# Side-chain chemistry of a helical minibinder at a nucleotidyltransferase loop surface

A site built mostly from loops poses a mixed chemical problem: a binder has to cover exposed nonpolar side chains while finding hydrogen-bond partners for the backbone groups it shields from water. The site considered here belongs to a nucleotidyltransferase family protein from unclassified Candidatus Omnitrophota, and a 72-residue minibinder meets it with two helices.

Target sequence: MAKSVRPVYDPYADLIAGLNKAHVDYVVVGMSGINYYASSARDIFGTQDLDLFLRPTLANVVKTFRVFQSLGYEMSIEGRAVEEKDVREILRRKRTILAVNPDGITFKCWFSVSGFSFRQLAADASVFKAGDVLIRVGKLRKLLASKKEAGRPKDKLFLNRYEILLKEKMKNDMGF

Starting binder sequence: SKKVIKKAKKALKSFIKQVGKALEELLEELKKSGGNSEEIKELIEGFLYSFTFLLQNFIAKIKKIFEKAAKQ

Computed backbone of the complex, before any changes:
């Protein structure tokens, strides 16, 4: 029974609790999702935001906007403020949304993820706990595969540096 | 210059505030623990984890702010 160190504080938990209460369909992805699998602080890779993959339906994204705005977040795309009325166009173009609150806590909302549909990531998502808040995160293998599929320079650098450590960690987590 | 410094000050204020929240959570959990030494050790390790996470995010934000400024 491998036991990870549990953080006493997660700055994203209050917003996630709001998403859960509103029954928003989301999955945490990207580096921020990979970080939830870290068993020690040494394995964390710093990020500027938490990546949310949202089910790309009008109803789900409208609910998401309402949760963010009720908690004081400002929503923008490439520096331009966006509002609930813009959601249909945002979905049509699959534009990435930045959400920032007055304390600088930042989420990035995605409507497509390299290599996977929302259903594929959500069907077997892992659940992590921050205090009383449940957080749905894509399976580690799928998050790593998505980074490999994307093939961006920063993703290649990450994968090259940490592939051995992540493989050993995955082996130990499965390890009997 | 002034814009870069303003962004860096905002990131620092956010970091300090979030560290304060992590410390408050540690203190609340310590009150609940009843003084058991293994529970206290785990809570301190959990705080150090949260602090390292917040610090790493702050460093990443600072690096990005100065990298963008250097491209000007």
């Amino acid at each position: 029974m491998a036991k990870s160190v549990r953080p006493v504080y997660d700055p994203y938990a209050d917003l996630i609790a709001g998403l859960n209460k509103a029954h928003v369909d989301y999955v945490v992805v990207g580096m921020s999702g990979i970080n939830y699998y870290a068993s020690s602080a040494r394995d964390i890779f710093g990020t500027q935001d938490l990546d949310l993959f949202l089910r790309p339906t009008l109803a789900n994204v409208v609910k998401t906007f309402r949760v963010f705005q009720s908690l004081g977040y400002e929503m923008s795309i490439e520096g331009r403020a966006v509002e609930e009325k813009d959601v249909r166009e945002i979905l049509r173009r699959k534009r990435t949304i930045l959400a920032v609150n007055p304390d600088g806590i930042t989420f990035k909302c995605w409507f497509s993820v390299s290599g996977f549909s929302f259903r594929q990531l959500a069907a077997d998502a892992s659940v992590f706990k921050a205090g009383d808040v449940l957080i749905r995160v894509g399976k580690l293998r799928k998050l790593l595969a998505s980074k490999k599929e994307a093939g961006r320079p920063k993703d290649k650098l990450f994968l090259n540096r940490y592939e051995i450590l992540l493989k050993e960690k995955m082996k130990n987590d499965m390890g009997f | 210059s002034k814009k870069v410094i303003k962004k860096a000050k905002k990131a620092l204020k956010s970091f300090i505030k979030q560290v304060g929240k992590a410390l408050e959570e540690l203190l609340e959990e310590l009150k609940k623990s009843g003084g058991n030494s293994e529970e206290i050790k785990e809570l301190i390790e959990g705080f150090l984890y949260s602090f390292t996470f917040l610090l790493q995010n702050f460093i990443a934000k600072i690096k990005k702010i100065f990298e963008k400024a250097a491209k000007q």

All structures and outcomes described here are computational predictions, and none has been checked by experiment. Each mutant is made from, and compared with, the baseline, meaning the best design up to that point.

## Helix 1 and the target's N-terminal loop

With Q18H, the modelled interaction gets weaker. Gln18, on binder helix 1, hydrogen-bonds to target Tyr9 and lies against both Tyr9 and Ile105, and histidine does the same. Binder Tyr49 shifts its hydrogen bond from the backbone of target Ala38 to that of Asn35, but the contacts offer no clear explanation for the loss.

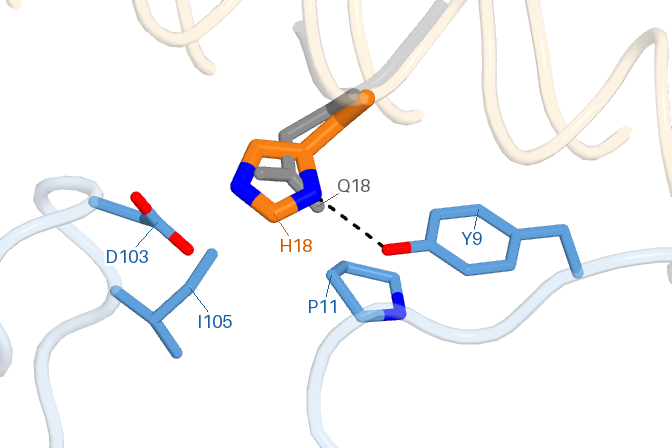
Q18H near target Tyr9, Asp103 and Ile105, with the old side chain gray, the new one orange and target residues blue. These views use one predicted model apiece and draw its polar contacts as dashes; a bond that most other predictions lack is treated as absent in the text.

E25F is predicted to destabilize the complex. Further along helix 1, Glu25 rests against target Val8 and Tyr9, whereas phenylalanine reaches only Tyr9, and binder Leu54 loses touch with that tyrosine. A rigid ring may fit here less well than the flexible stem of glutamate, despite being more hydrophobic.

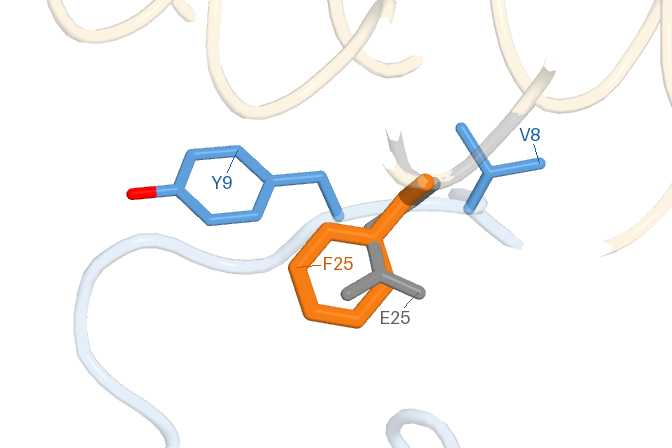
E25F beside target Val8 and Tyr9.

The modelled interface deteriorates with K21I+E25I+Y49I+S50V. On helix 1, Ile25 preserves the old contacts, but Ile21 gives up the salt bridge to target Asp103. On helix 2, Ile49 loses target Pro7, Ala41 and the hydrogen bond to Ala38, while Val50 cannot reproduce serine's bonds to the backbone of target Val8 and Tyr9. Trading these polar interactions for hydrocarbon is a plausible cost, though no single substitution can be blamed.

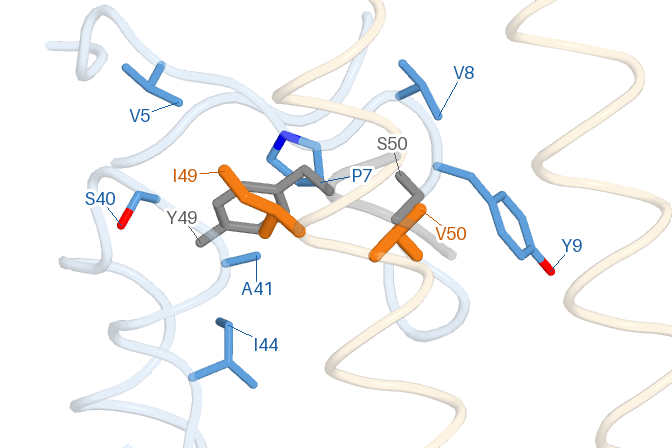
Y49I+S50V among target Val5, Pro7, Val8, Tyr9, Ser40 and Ile44.

## The Asp103 loop and the patch around Ser40

K17N+Q18K+N57T makes the modelled interaction much weaker. On helix 1, the short Asn17 scarcely reaches target Asp103, the salt-bridge partner of Lys17, and Lys18 stays against target Tyr9 without hydrogen-bonding to it. On helix 2, Thr57 keeps asparagine's bond to the backbone of target Thr47 but loses the accompanying packing. These losses probably add up.

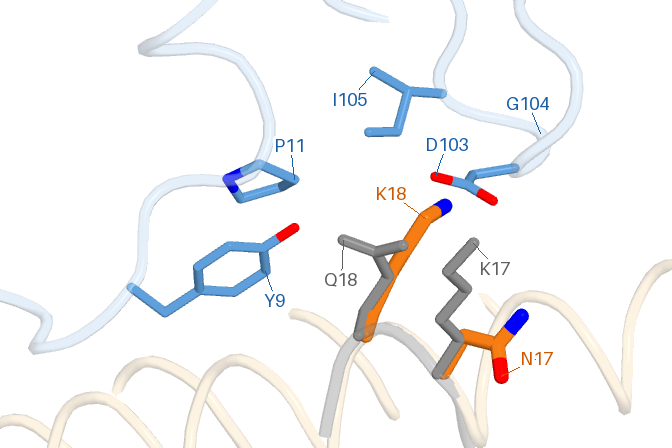
K17N+Q18K with target Tyr9, Asp103, Gly104 and Ile105.

K17S+K21E+Y49P is predicted to destabilize the complex severely. No reliable bound arrangement emerges, so the new contacts are unknown. Both binder lysines that paired with target Asp103 are gone, one replaced by a like charge that may repel it. Proline also removes the broad surface of Tyr49 and, lacking a backbone NH, may distort helix 2.

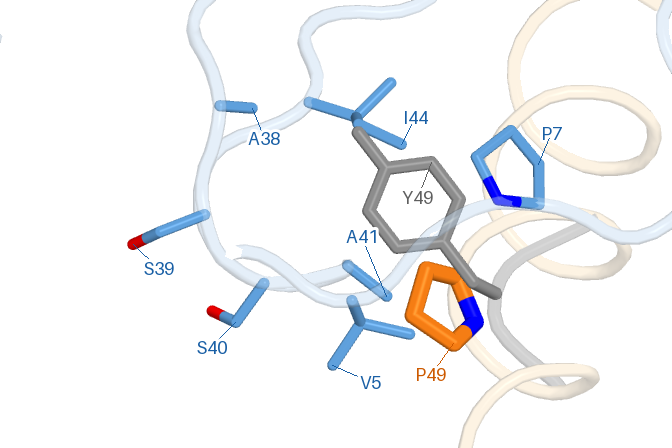
Y49P laid onto the earlier design's pose, near target Val5, Pro7, Ala38, Ser40 and Ile44.

With S14H+Q18N+Y49M+K64S, the modelled interface improves. On helix 1, Ser14 bonded to the backbone of target Asp103, whereas His14 bonds to that of Pro102 and covers Asp103 and Gly104. Asn18 gives up glutamine's packing but keeps the bond to target Tyr9 and adds one to the Asp103 backbone.

On helix 2, Met49 loses tyrosine's hydrogen bond and its contact with target Ile44, but lies along Val5, Pro7 and Ala38 through Ala41, an uneven surface that may suit a flexible side chain. Binder Glu45 now engages this patch too, while Ser64 largely relinquishes target Gln48. The contributions cannot be separated, and all four substitutions pass into the baseline.

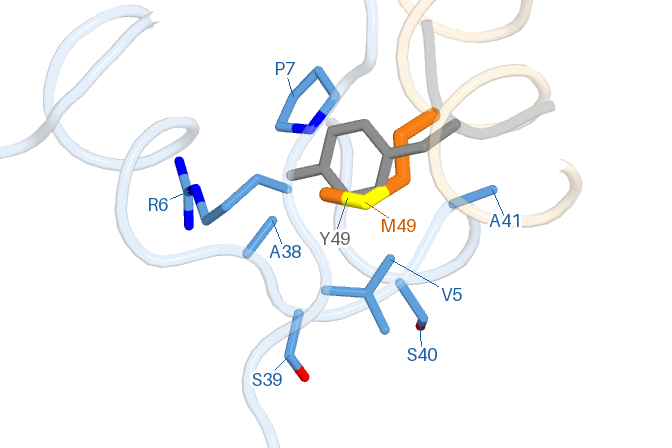
Y49M with target Val5 to Pro7 and Ala38 to Ala41.

The modelled interaction gets far weaker with K17E+N18H+A22Q+L43E, and the binder can no longer be placed with confidence. Glu17 puts a negative charge where lysine paired with target Asp103, making repulsion a likely contributor. Gln22 adds bulk where alanine met target Tyr9, and Glu43 replaces a helix 2 leucine that only grazed target Val8.

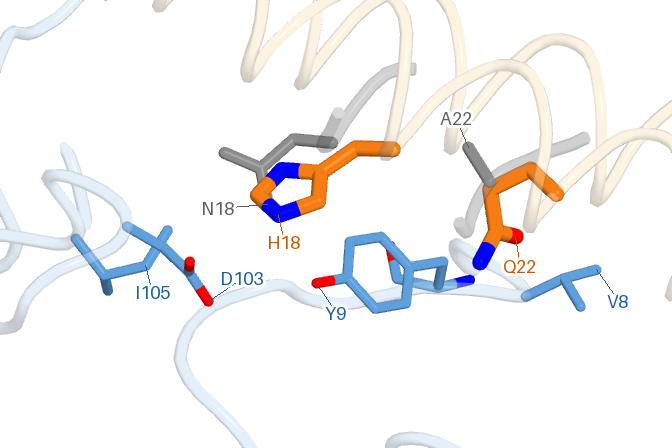
N18H+A22Q near target Val8, Tyr9, Asp103 and Ile105.

## The binder's N-terminus and the face of helix 2

K3E leaves the modelled interaction essentially unchanged. Neither lysine nor glutamate at this position, near the start of binder helix 1, makes a lasting contact with the target, which probably explains why the charge reversal is tolerated. The baseline keeps its lysine.

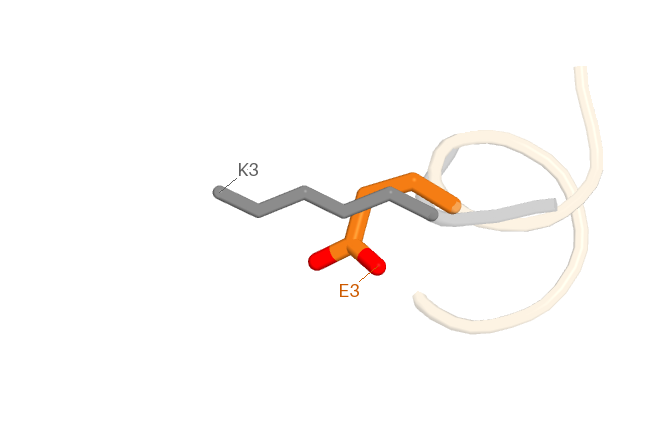
K3E on the binder, with no target residue close enough to be drawn.

K21R+F47N+L54F is predicted to destabilize the complex greatly. The binding geometry becomes uncertain, leaving only the old contacts to reason from. Arg21 retains the charge that paired with target Asp103, but in a different shape. On helix 2, Asn47 removes the ring that covered target Val8, and Phe54 may crowd target Tyr9 and Pro11, which leucine only brushed.

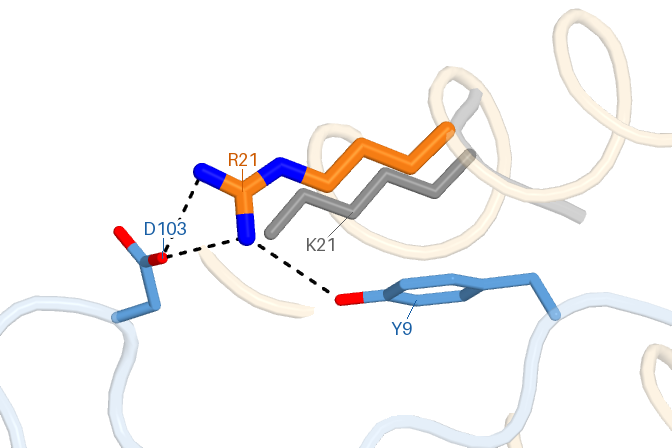
K21R beside target Tyr9 and Asp103.

With K17H+K21H+G46E, the modelled interface deteriorates sharply. Glu46, on binder helix 2, keeps glycine's backbone hydrogen bond to target Val8 and gains a salt bridge to Arg6. The histidines, however, are shorter than lysine and mostly uncharged, and neither forms a salt bridge with target Asp103. Binder Asn18 also loses its bond to that residue's backbone. The new ion pair apparently cannot compensate, or bulk at binder position 46 carries its own cost.

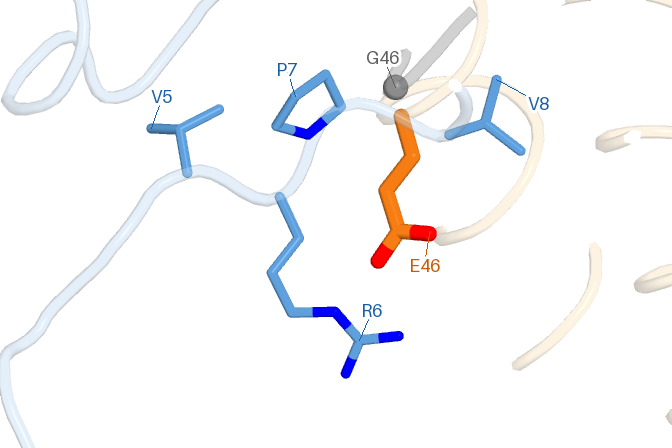
G46E alongside target Val5, Arg6, Pro7 and Val8.

A much weaker modelled interaction follows from H14K+N18W+F53Y+Q56H. Lys14 reproduces histidine's contacts, and on helix 2 Tyr53 adds target Asn35 and Thr47 to the Tyr12 and Ile44 that phenylalanine touched. Trp18, though, loses the hydrogen bonds to target Tyr9 and Asp103, and His56 loses glutamine's bond to the backbone of target Gly46. Added aromatic contact seems a poor exchange for these bonds.

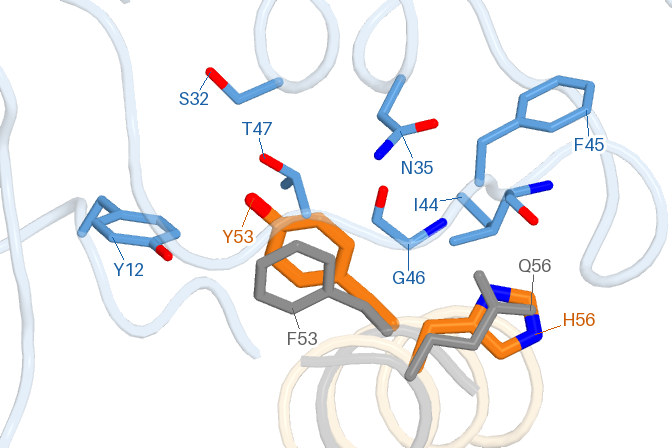
F53Y+Q56H with target Tyr12, Asn35 and Ile44 to Thr47.

E45R makes no appreciable difference to the modelled interface and is not retained. Glu45, on helix 2, touches target Val5 and Ser40 and bonds to the Ala41 backbone, while arginine keeps only Val5. Binder Asn18 also loses its bond to target Tyr9. The contacts do not explain why these losses cost so little.

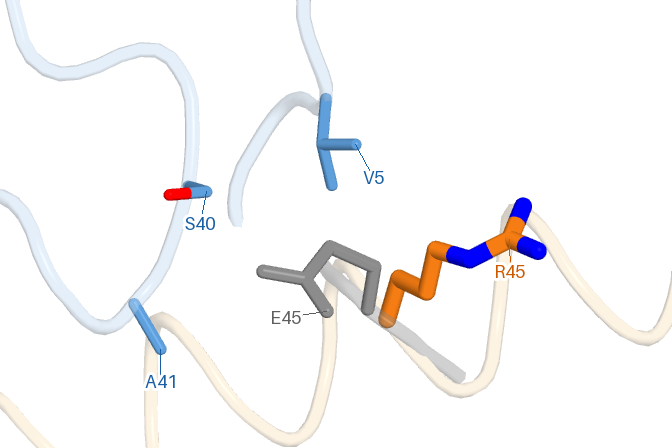
E45R near target Val5, Ser40 and Ala41.

With E42Q, the predicted stability of the complex stays about level. The neutral amide, early in helix 2, gives up glutamate's salt bridge to target Lys3 and only skims Val5. An ion pair so near the target's terminus may be too mobile or too well solvated to contribute much. Glu42 remains in the baseline.

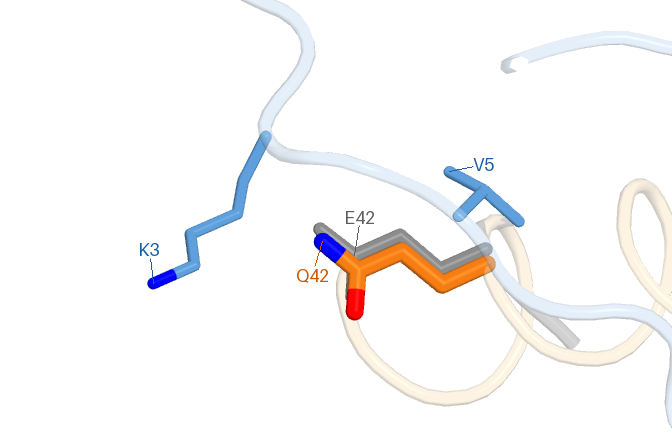
E42Q with target Lys3 and Val5.

## Around target Tyr9 and Gln48

N18H is predicted to stabilize the complex and joins the baseline. Histidine keeps asparagine's hydrogen bonds to target Tyr9 and the Asp103 backbone, and its ring adds packing against Tyr9 and Ile105, a combination that probably accounts for the gain. Binder Leu54 also regains contact with Tyr9. Histidine fared worse in the starting design, but there it replaced a glutamine that already supplied this packing, and it made no bond to Asp103. Its value appears to depend on both its neighbours and the residue it replaces.

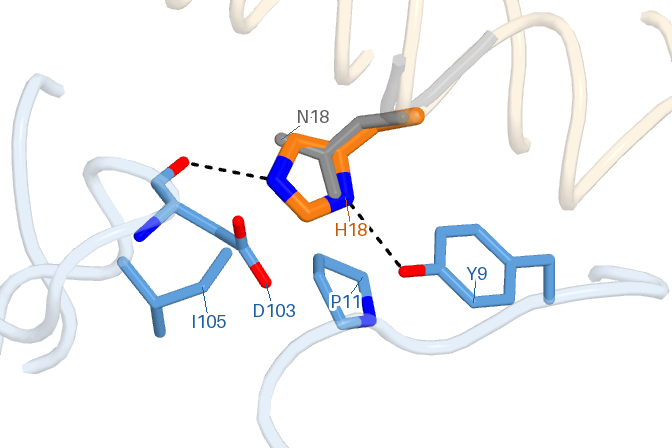
N18H among target Tyr9, Pro11, Asp103 and Ile105.

The modelled interaction gets stronger with E25Q+A60L+S64D, and all three substitutions are carried forward. Late in helix 2, Ala60 touched only target Gln48 in the preceding baseline, whereas leucine spans target Gly46, Thr47 and Gln48. Binder Phe53 now reaches Thr47 as well. Gln25 keeps target Val8 but loses Tyr9, and Asp64, like serine, hardly meets Gln48. Fuller coverage of the loop by leucine is a plausible explanation, although no mutant isolates it.

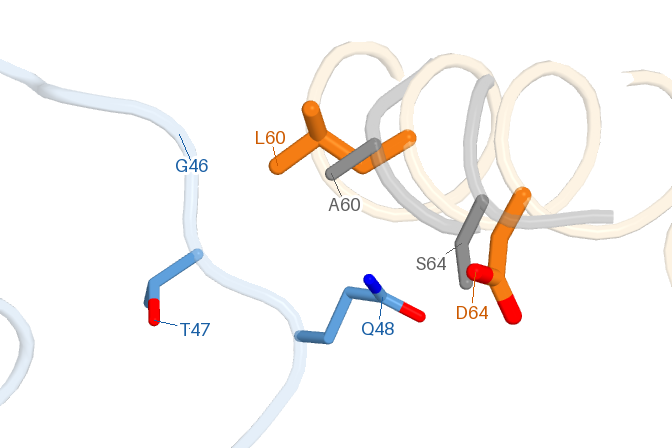
A60L+S64D beside target Gly46, Thr47 and Gln48.

## Around target Pro7 and Pro102

G46M+F47M+M49Q+K61Q, all on helix 2, causes the modelled interface to deteriorate markedly. Met46 keeps the backbone bond to target Val8 and adds packing against Arg6 and Val8, and Met47 still meets Val8. Gln49 bonds to the backbone of target Val5 but loses Ala38 and Ser39, while Gln61 loses lysine's bond to the backbone of target Gly104. That lost bond and a polar amide on a partly nonpolar patch may both contribute.

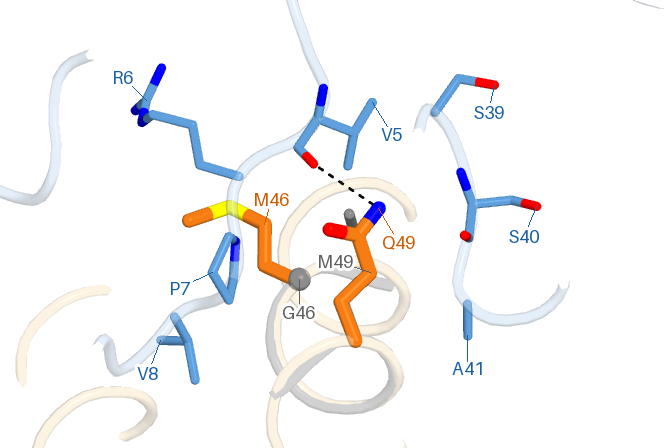
G46M+M49Q with target Val5 to Val8 and Ser39 to Ala41.

H14N leaves the modelled interaction about as strong as before and is not adopted. Asparagine exchanges histidine's bond to the backbone of target Pro102 for one to Asp103 and no longer covers Gly104. Binder Lys10, a turn away on helix 1, picks up the Pro102 backbone, suggesting that this loop can be satisfied in more than one way.

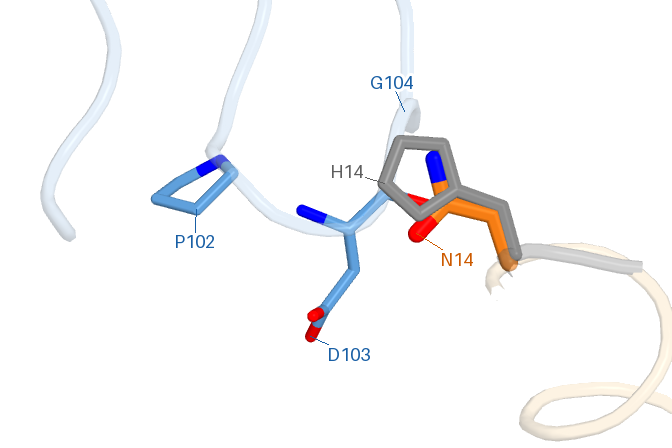
H14N next to target Pro102, Asp103 and Gly104.

K17N+M49I+L54Y+Q56N is predicted to destabilize the complex strongly. Asn17 loses the salt bridge to target Asp103, although binder Lys21 re-forms one. On helix 2, Ile49 trades target Ala38 and Ser39 for Ile44, and Asn56 bonds to the backbone of target Ile44 instead of Gly46. Tyr54 adds target Pro11 to leucine's contact with Tyr9, but binder His18 and Ala22 both lose Tyr9, perhaps because the larger ring disturbs their fit.

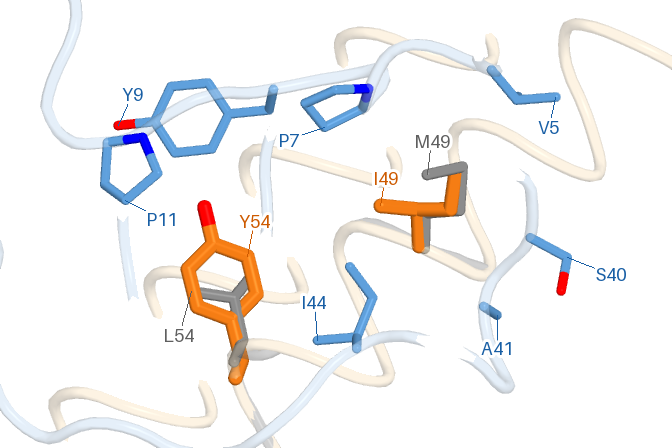
M49I+L54Y among target Val5, Pro7, Tyr9, Pro11, Ser40 and Ile44.

## The interface as a whole

The best design overall is S14H+Q18H+E25Q+Y49M+A60L+K64D relative to the start. Its modelled interaction is far stronger than that of the starting binder, and its interface is predicted with confidence.

Final binder sequence: SKKVIKKAKKALKHFIKHVGKALEQLLEELKKSGGNSEEIKELIEGFLMSFTFLLQNFILKIKDIFEKAAKQ

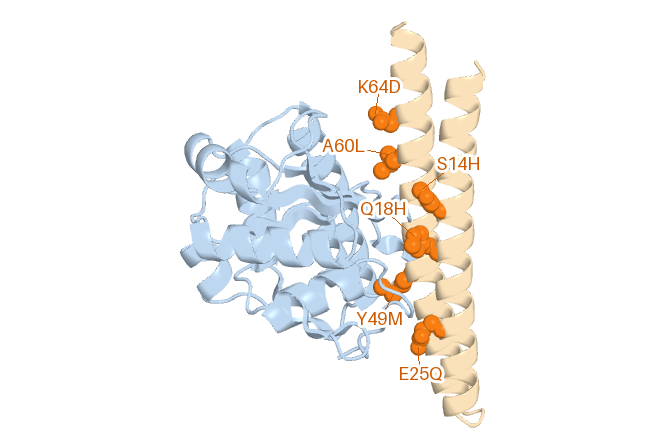
The whole final complex, with the target pale blue, the binder pale orange and side chains that differ from the start shown as orange spheres.

On helix 1, the predictions favor side chains that engage target Tyr9 and the Asp103 loop together. Binder Lys17 supplies the positive charge, and every mutant lacking it is predicted to bind far more weakly, although it is never replaced alone. Lys21 and the small Ala22 lie against target Tyr9. Position 18 benefits from both hydrogen bonding and packing, as histidine provides in the final design, while position 14 accepts either histidine or asparagine as a partner for the target backbone.

On helix 2, the favored design covers the target's loops with nonpolar Phe47, Met49, Phe53 and Leu60, and bonds to their backbone through Gly46 and the polar Ser50, Gln56, Asn57 and Lys61. Most of these assignments rest on contacts and combined substitutions. The charges at binder positions 3, 42 and 45 appear to matter little. The predictions argue against phenylalanine at position 25 and, less directly, against acidic residues facing target Asp103, proline within helix 2, large side chains at binder position 46, and hydrophobic or aromatic bulk gained at the expense of hydrogen bonds.